The target is a ferredoxin, a small iron–sulfur electron carrier, from a Candidatus Woesearchaeota archaeon. Its site consists of several β-strands and their adjoining loops, and the binder is a nanobody of 120 residues.

Target sequence: MGKKYKIIYDKKGCIGGTICADVAPDFWKMEGDIATLTKPSAQKNEEYEELIIDEKDLQINIEAAEGCPVYVIKIIDLETGEQIVPKPR

Starting nanobody: EVQLVESGGGLVQPGGSLRLSCTTSTSLYSIDLMGWYRQAPGKQRELVASIDKDGFRAYADSMKGRFTISRDNARNTVFLEMNNLTTEDTAVYYCNAVEILIHEPNERYWGQGTQVTVSS

Folding the sequences together gives this model.
Amino acid sequence: MGKKYKIIYDKKGCIGGTICADVAPDFWKMEGDIATLTKPSAQKNEEYEELIIDEKDLQINIEAAEGCPVYVIKIIDLETGEQIVPKPR
Amino acid sequence: EVQLVESGGGLVQPGGSLRLSCTTSTSLYSIDLMGWYRQAPGKQRELVASIDKDGFRAYADSMKGRFTISRDNARNTVFLEMNNLTTEDTAVYYCNAVEILIHEPNERYWGQGTQVTVSS
Repeated sequence: MGKKYKIIYDKKGCIGGTICADVAPDFWKMEGDIATLTKPSAQKNEEYEELIIDEKDLQINIEAAEGCPVYVIKIIDLETGEQIVPKPR
Repeated sequence: EVQLVESGGGLVQPGGSLRLSCTTSTSLYSIDLMGWYRQAPGKQRELVASIDKDGFRAYADSMKGRFTISRDNARNTVFLEMNNLTTEDTAVYYCNAVEILIHEPNERYWGQGTQVTVSS
């Protein structure tokens, strides 16, 4: 129920920060120097991870993403394809 | 660049049904989100429905239950089935494609539109 969003995380762009795991520990954890999504439904490969989240989880993941370098974490509105994070320029 | 061609519009009576088609110039597997929008005269373009590459569907609240979006990956075609149409559904319907790009803003592409007219 409600709107859905997609997190797209570029693992190769990760610089070892812990901000997303500190801000949103239910969604992010550190595996060595690299953050990874915690949810079992996340789709992962060597280059990136993806996760569909509900609207209730949007704000905390925005805050996590804003603590990271631009484009390491993208959040997309799955209704419209609008980029929520990073904000469109 | 992704090119989109809509078809299936036309004149229909209230209560009737139409099926719109949108054929893409590239594989649907490479397009992250397909959508249908509509624009009635004097109104802003509004989302009708969308479907992502994994089959997740979203509908505008007013369309839920009457419209169905689907995809045929083998034919690079996305469909909008519209049922129980009313005159308020009269609009030009546009197909939309979004490519999500890593490290870049997303790219968005539009078709030319197909007219749907619901009239007695």

On the target, the strands present nonpolar I8, I52 and I76 among charged K4, K6, D10, E50 and K74, and a loop contributes L78 through E82. Nanobody numbering is sequential along the chain. All structures and effects are computed, with each outcome resting on a model's assessment of the interface and none on measurement. Each step modifies the reference, meaning the best design so far, and is compared with it.

Step 1 introduces V98N in CDR3, where the valine rests against target G81. In terms of predicted binding, V98N is a step backward from the reference. The model cannot place the variant with confidence, so there are no contacts to explain the loss.

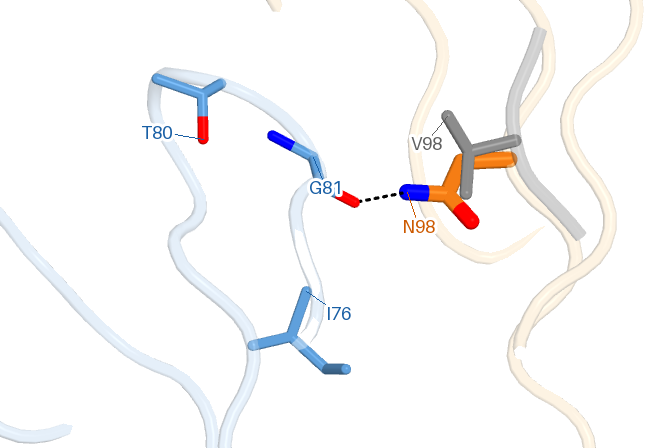
V98N near target I76, T80 and G81, with the old side chain gray, the new one orange and target residues blue. The close-ups each come from a single predicted structure, whose polar contacts are dashed; the text follows the consensus of the predictions, so the two can differ.

Step 2 makes A58S+L101S. A58 in CDR2 lies against target E79, and L101 in CDR3 forms a backbone hydrogen bond with target K74. According to the model, the pair likely enhances binding, and it enters the reference. Both serines preserve these contacts, while binder N106 gains a hydrogen bond to target Q83. Small polar groups may suit these charged neighbors, but neither substitution can be credited separately.

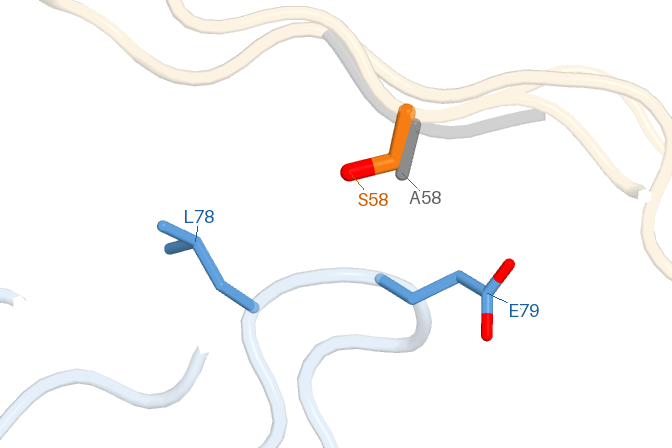
A58S with target L78 and E79.

Step 3 tests D54E in CDR2, where the aspartate only grazes target K6 and Q43. The variant is predicted to bind about as strongly as the reference and is not kept. The longer side chain approaches the like charge of target E50 and finds no salt bridge.

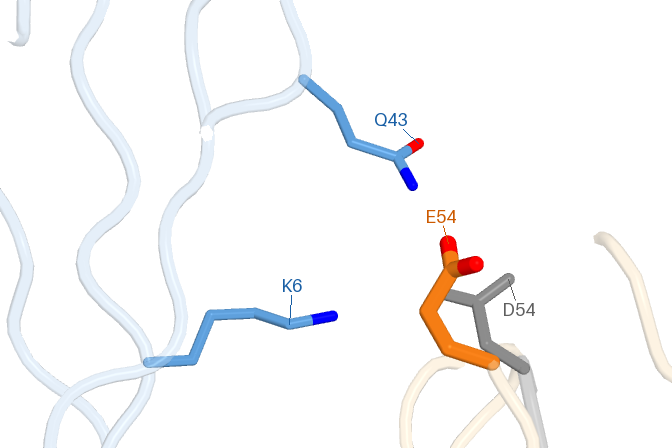
D54E with target K6 and Q43.

Step 4, R108H, replaces a CDR3 arginine that hydrogen-bonds to the backbone of target T80. For modelled binding, this is a setback. Histidine only brushes target T80 and G81, and binder N106 trades its bond to target Q83 for one to the G81 backbone. The shorter side chain probably cannot reach the arginine's partner.

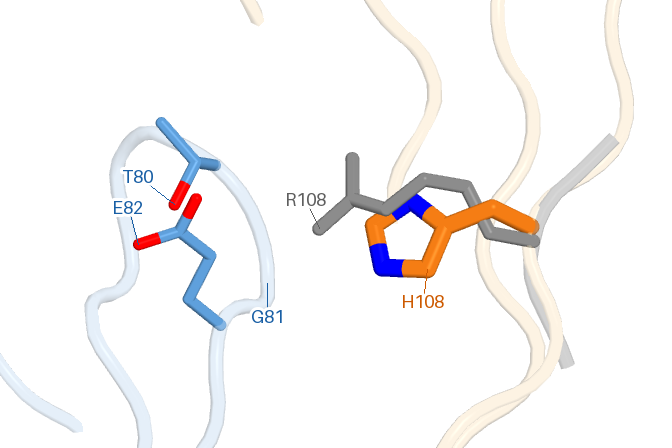
R108H with target T80, G81 and E82.

Step 5 makes E99L+I100F in CDR3. E99 has no consistent target contact, whereas I100 sits on target I8 and I76. The model indicates that the pair likely strengthens binding, and both are carried forward. F100 covers target K6, I8, I76 and L78, and binder L33 gains contact with L78. Lost are the salt bridges from binder D52 and K53 to target K6 and E50, and the bond from binder N106 to target Q83. The ring's broader nonpolar coverage plausibly outweighs these losses, although L99, still without a steady contact, could help indirectly.

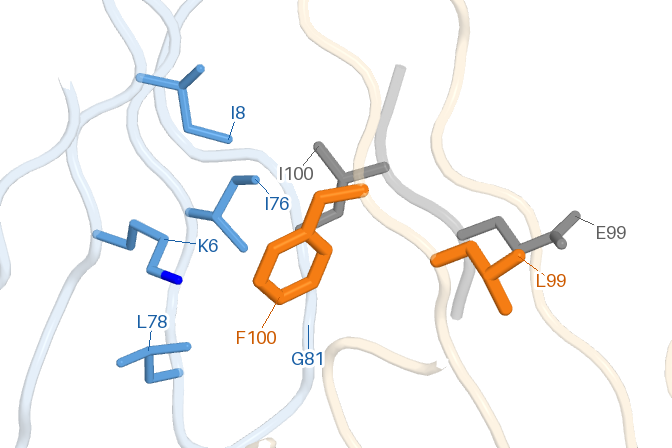
E99L+I100F with target K6, I8, I76, L78 and G81.

Step 6 makes D52G+R108Y. D52 in CDR2 lightly touches target I52 and L78, while R108 bonds to the target T80 backbone and forms a salt bridge with target E82. The variant is expected to bind less strongly than the reference. G52 has no stable contact, and Y108 bonds to the target G81 backbone instead. Binder V98 gains contact with target G81, and binder I102 loses target I8. Removing the arginine's interactions is a plausible cost, but the glycine may share responsibility.

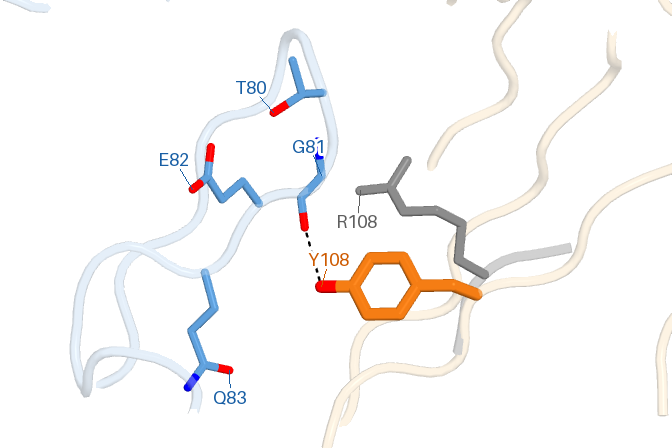
R108Y with target T80, G81, E82 and Q83.

Step 7 applies D52A alone to the same aspartate at the edge of target I52 and L78. In terms of computed binding, D52A is an improvement, and the variant becomes the reference. Alanine settles against target L78, while binder D54 gains a salt bridge with target K6 and contact with target I52. A methyl group probably suits these nonpolar neighbors better than a carboxylate does.

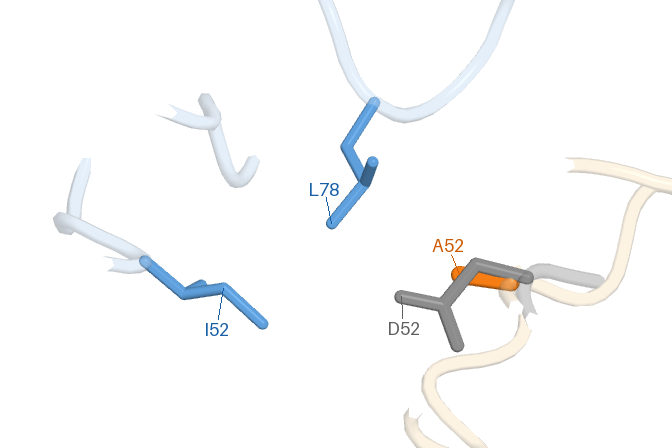
D52A with target I52 and L78.

Step 8 tests E104Q at a CDR3 residue whose backbone hydrogen-bonds to target K74. By the model's account, it likely has no effect on binding, and the reference stands. The bond persists, as expected of a main-chain interaction, and binder I102 adds a contact with target Y9.

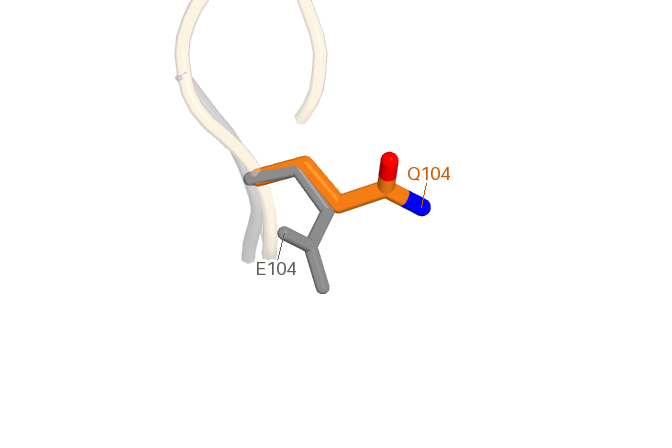
E104Q, with no target residue near enough to be drawn.

Step 9 makes S58I+I102L. S58 adjoins target E79, and I102 in CDR3 lies on target I8 and D10. The variant is predicted to bind far less strongly than the reference. No reliable arrangement of the complex emerges. Added bulk at binder position 58 or altered branching at 102 could spoil the fit, but the cause is unresolved.

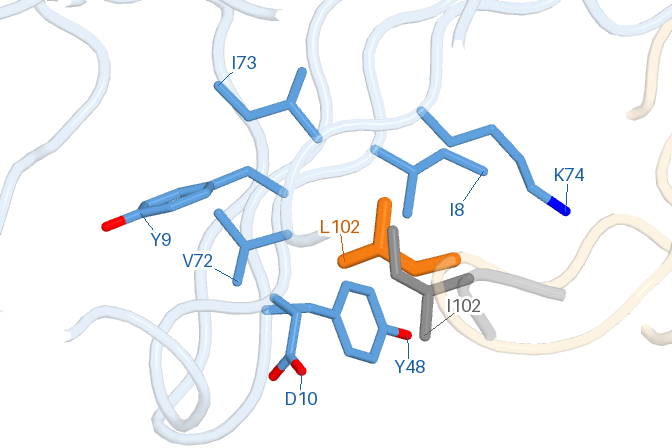
I102L, overlaid on the reference pose, with target residues including I8, D10, I73 and K74.

Step 10 makes F100V+S101T, changing the ring that spans target K6, I8, I76 and L78 and the serine whose backbone bonds to target K74. In predicted binding, this is a large step backward. The binder's placement becomes uncertain. Valine presumably covers too little of the patch, and threonine's branch may also disturb the loop.

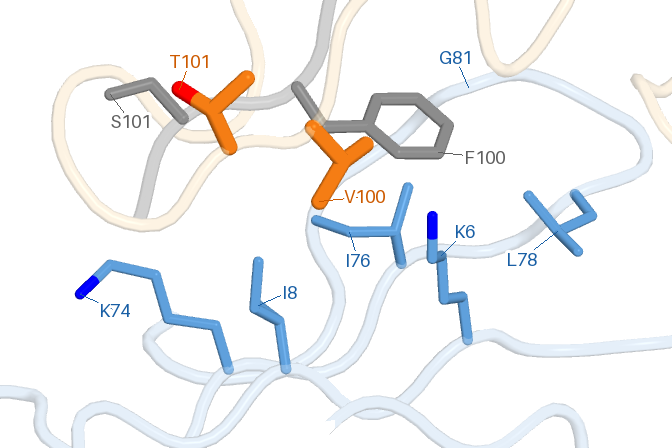
F100V+S101T with target K6, I8, K74, I76, L78 and G81.

Step 11, S58L+S101T, replaces the serines that contact target E79 and K74, respectively. According to the model, the pair likely diminishes binding greatly. Again no dependable complex is obtained. The variant shares a bulky residue 58 with step 9 and T101 with step 10, so both features are suspect and neither is isolated.

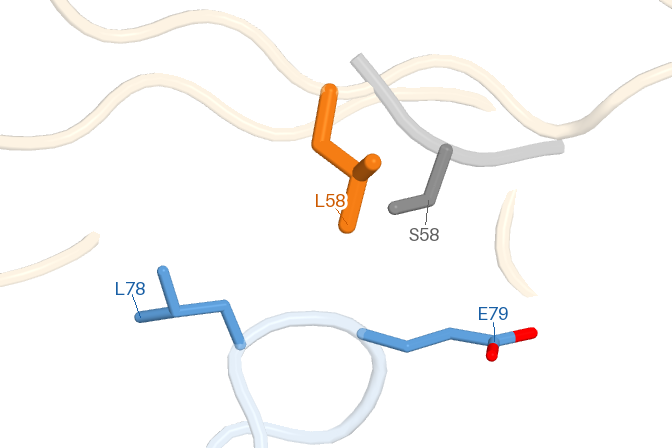
S58L with target L78 and E79.

Step 12 makes F56V+F100I. F56 in CDR2 contacts target M1, K4 and L78, and F100 contacts target K6, I8, I76 and L78. In the model, the variant seems to bind less strongly than the reference. V56 loses target M1, I100 retains only target I8 and I76, and binder D54 nears the like charge of target E50. Reduced packing by the smaller side chains is the likely cost.

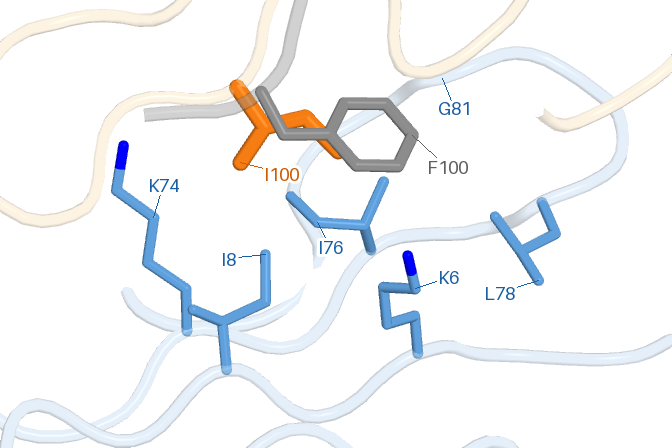
F100I with target K6, I8, K74, I76, L78 and G81.

Step 13 tests F100I alone, on the same four-residue patch. For computed binding, it is a loss relative to the reference. Isoleucine again misses target K6 and L78, although binder N106 regains its bond to target Q83. This isolates a benefit of phenylalanine over isoleucine, probably from its wider reach.

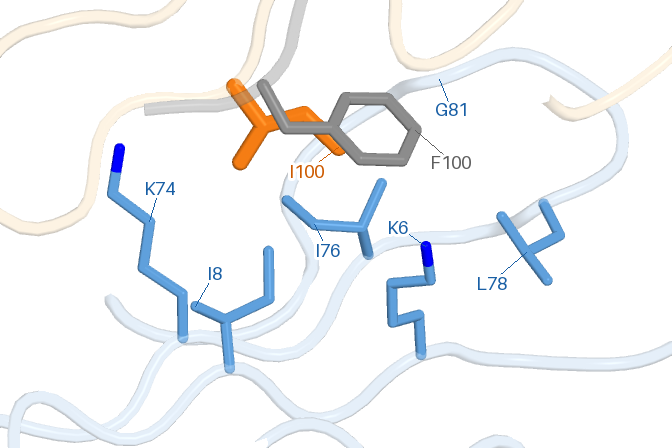
F100I as a single substitution, with target K6, I8, K74, I76, L78 and G81.

Step 14 makes D54E, with the aspartate now salt-bridged to target K6 and resting on target I52. The model suggests that D54E likely enhances binding, and it is retained. Glutamate keeps both interactions despite approaching target E50. The contacts alone do not explain the gain, though extra length may improve the salt bridge's geometry. The same substitution is neutral in step 3, so its value appears to depend on the changes adopted in between.

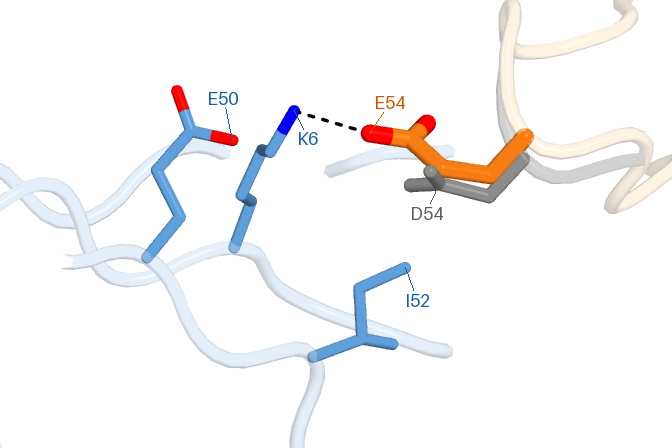
D54E with target K6, E50 and I52.

Step 15 introduces E104H, where the glutamate's backbone bonds to target K74. The variant is expected to bind about as strongly as the reference, which is unchanged. The bond survives with histidine as with glutamine, suggesting that this side chain matters little.

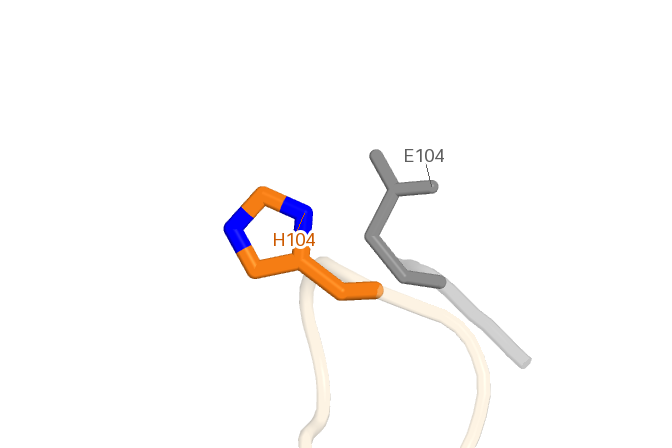
E104H, with no target residue near enough to be drawn.

Step 16 makes L33R+F100L. L33 in CDR1 lies against target L78 and T80, and F100 bridges target K6, I8, I76 and L78. In terms of modelled binding, the pair falls far behind the reference. The model settles on no trustworthy orientation. A charge beside nonpolar target L78 and the loss of the ring could each contribute.

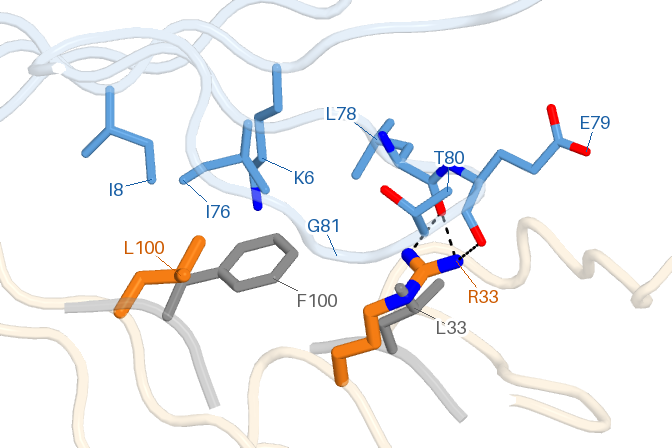
L33R+F100L with target residues including K6, I8, I76, L78 and T80.

Step 17 makes S50H+E54L in CDR2. S50 hydrogen-bonds to the target E79 backbone, and E54 pairs with target K6 beside target I52 and E50. The prediction is that the pair likely weakens binding sharply. The bound geometry is uncertain, but leucine cannot form the salt bridge, and histidine may be too large for the serine's place.

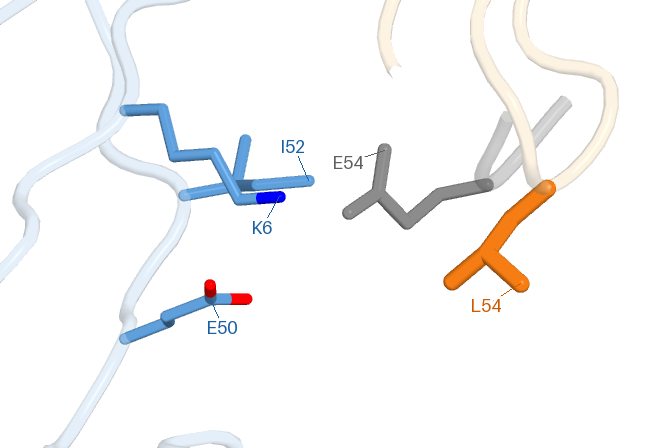
E54L, overlaid on the reference pose, with target K6, E50 and I52.

Step 18, F100Y, adds a hydroxyl to the ring lying on target K6, I8, I76 and L78. The variant is predicted to bind less strongly than the reference. Tyrosine keeps these contacts and adds target G81, so lost coverage is not the explanation. The hydroxyl may be costly to bury without a hydrogen-bond partner.

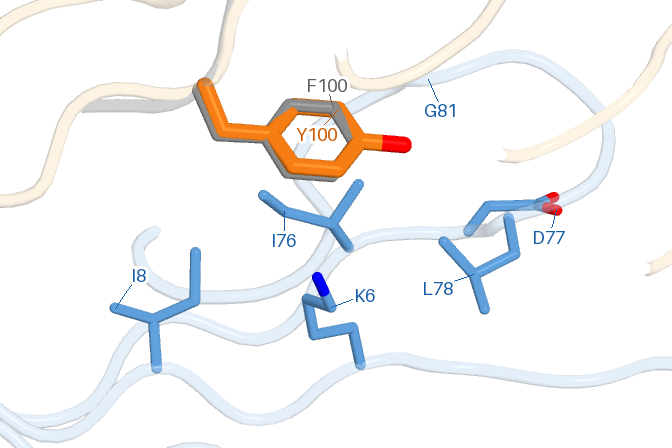
F100Y with target K6, I8, I76, D77, L78 and G81.

Step 19 makes V98N+F100M. V98 just reaches target G81, while F100 covers target K6, I8, I76 and L78. For predicted binding, the pair is a major setback. N98 remains marginal, and M100 holds only target I76 and L78. Binder S101 loses its bond to target K74, and binder H103 loses its bond and packing with target D10. New contacts from binder D32 to target K6, and from binder I102 and P105 to target K74, apparently fail to compensate. The pattern suggests a shift of CDR3, to which either substitution may contribute.

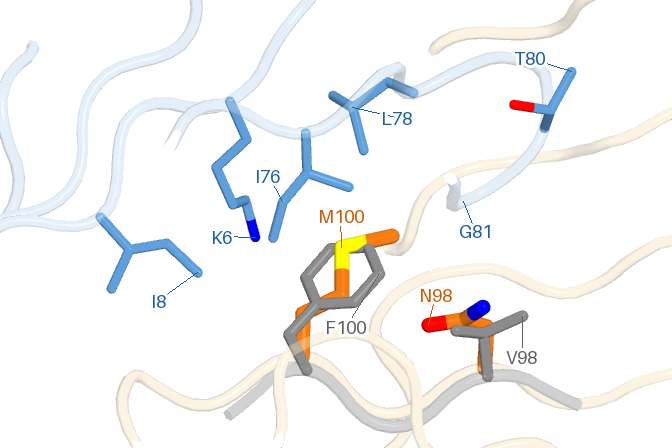
V98N+F100M with target K6, I8, I76, L78, T80 and G81.

The best design is the reference from step 14, carrying D52A+D54E+A58S+E99L+I100F+L101S. Its predicted binding is far better than that of the starting nanobody, and its interface is modelled with moderate confidence.

Final nanobody: EVQLVESGGGLVQPGGSLRLSCTTSTSLYSIDLMGWYRQAPGKQRELVASIAKEGFRSYADSMKGRFTISRDNARNTVFLEMNNLTTEDTAVYYCNAVLFSIHEPNERYWGQGTQVTVSS

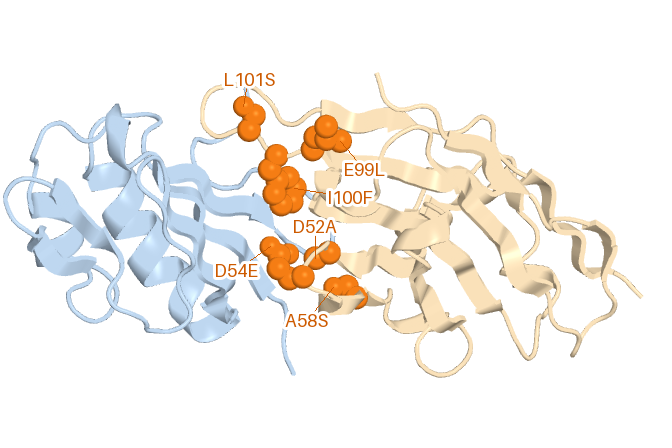
The final complex, with the target pale blue, the binder pale orange and side chains that differ from the start as orange spheres.

The predictions favor a binder that covers target K6, I8, I76 and L78 with phenylalanine at position 100. Isoleucine and tyrosine each fare worse there, as do combinations containing valine, leucine or methionine. Around target L78, they favor nonpolar binder L33 and a small alanine at 52. In that setting, glutamate at binder position 54 is the preferred partner for target K6, while binder F56 rests on target K4.

Polar contacts complete the modelled interface. Binder S50 and R108 bond to the backbone of target E79 and T80, binder H103 to target D10, and binder N106 to target K74 and G81. Target K74 also engages the backbones of binder S101 and E104, and position 104 tolerates glutamine or histidine. The predictions argue against asparagine at binder position 98 and against giving up the arginine at 108. On the evidence of paired substitutions only, they also discourage bulky residues at 50 and 58, arginine at 33, threonine at 101 and leucine at 102.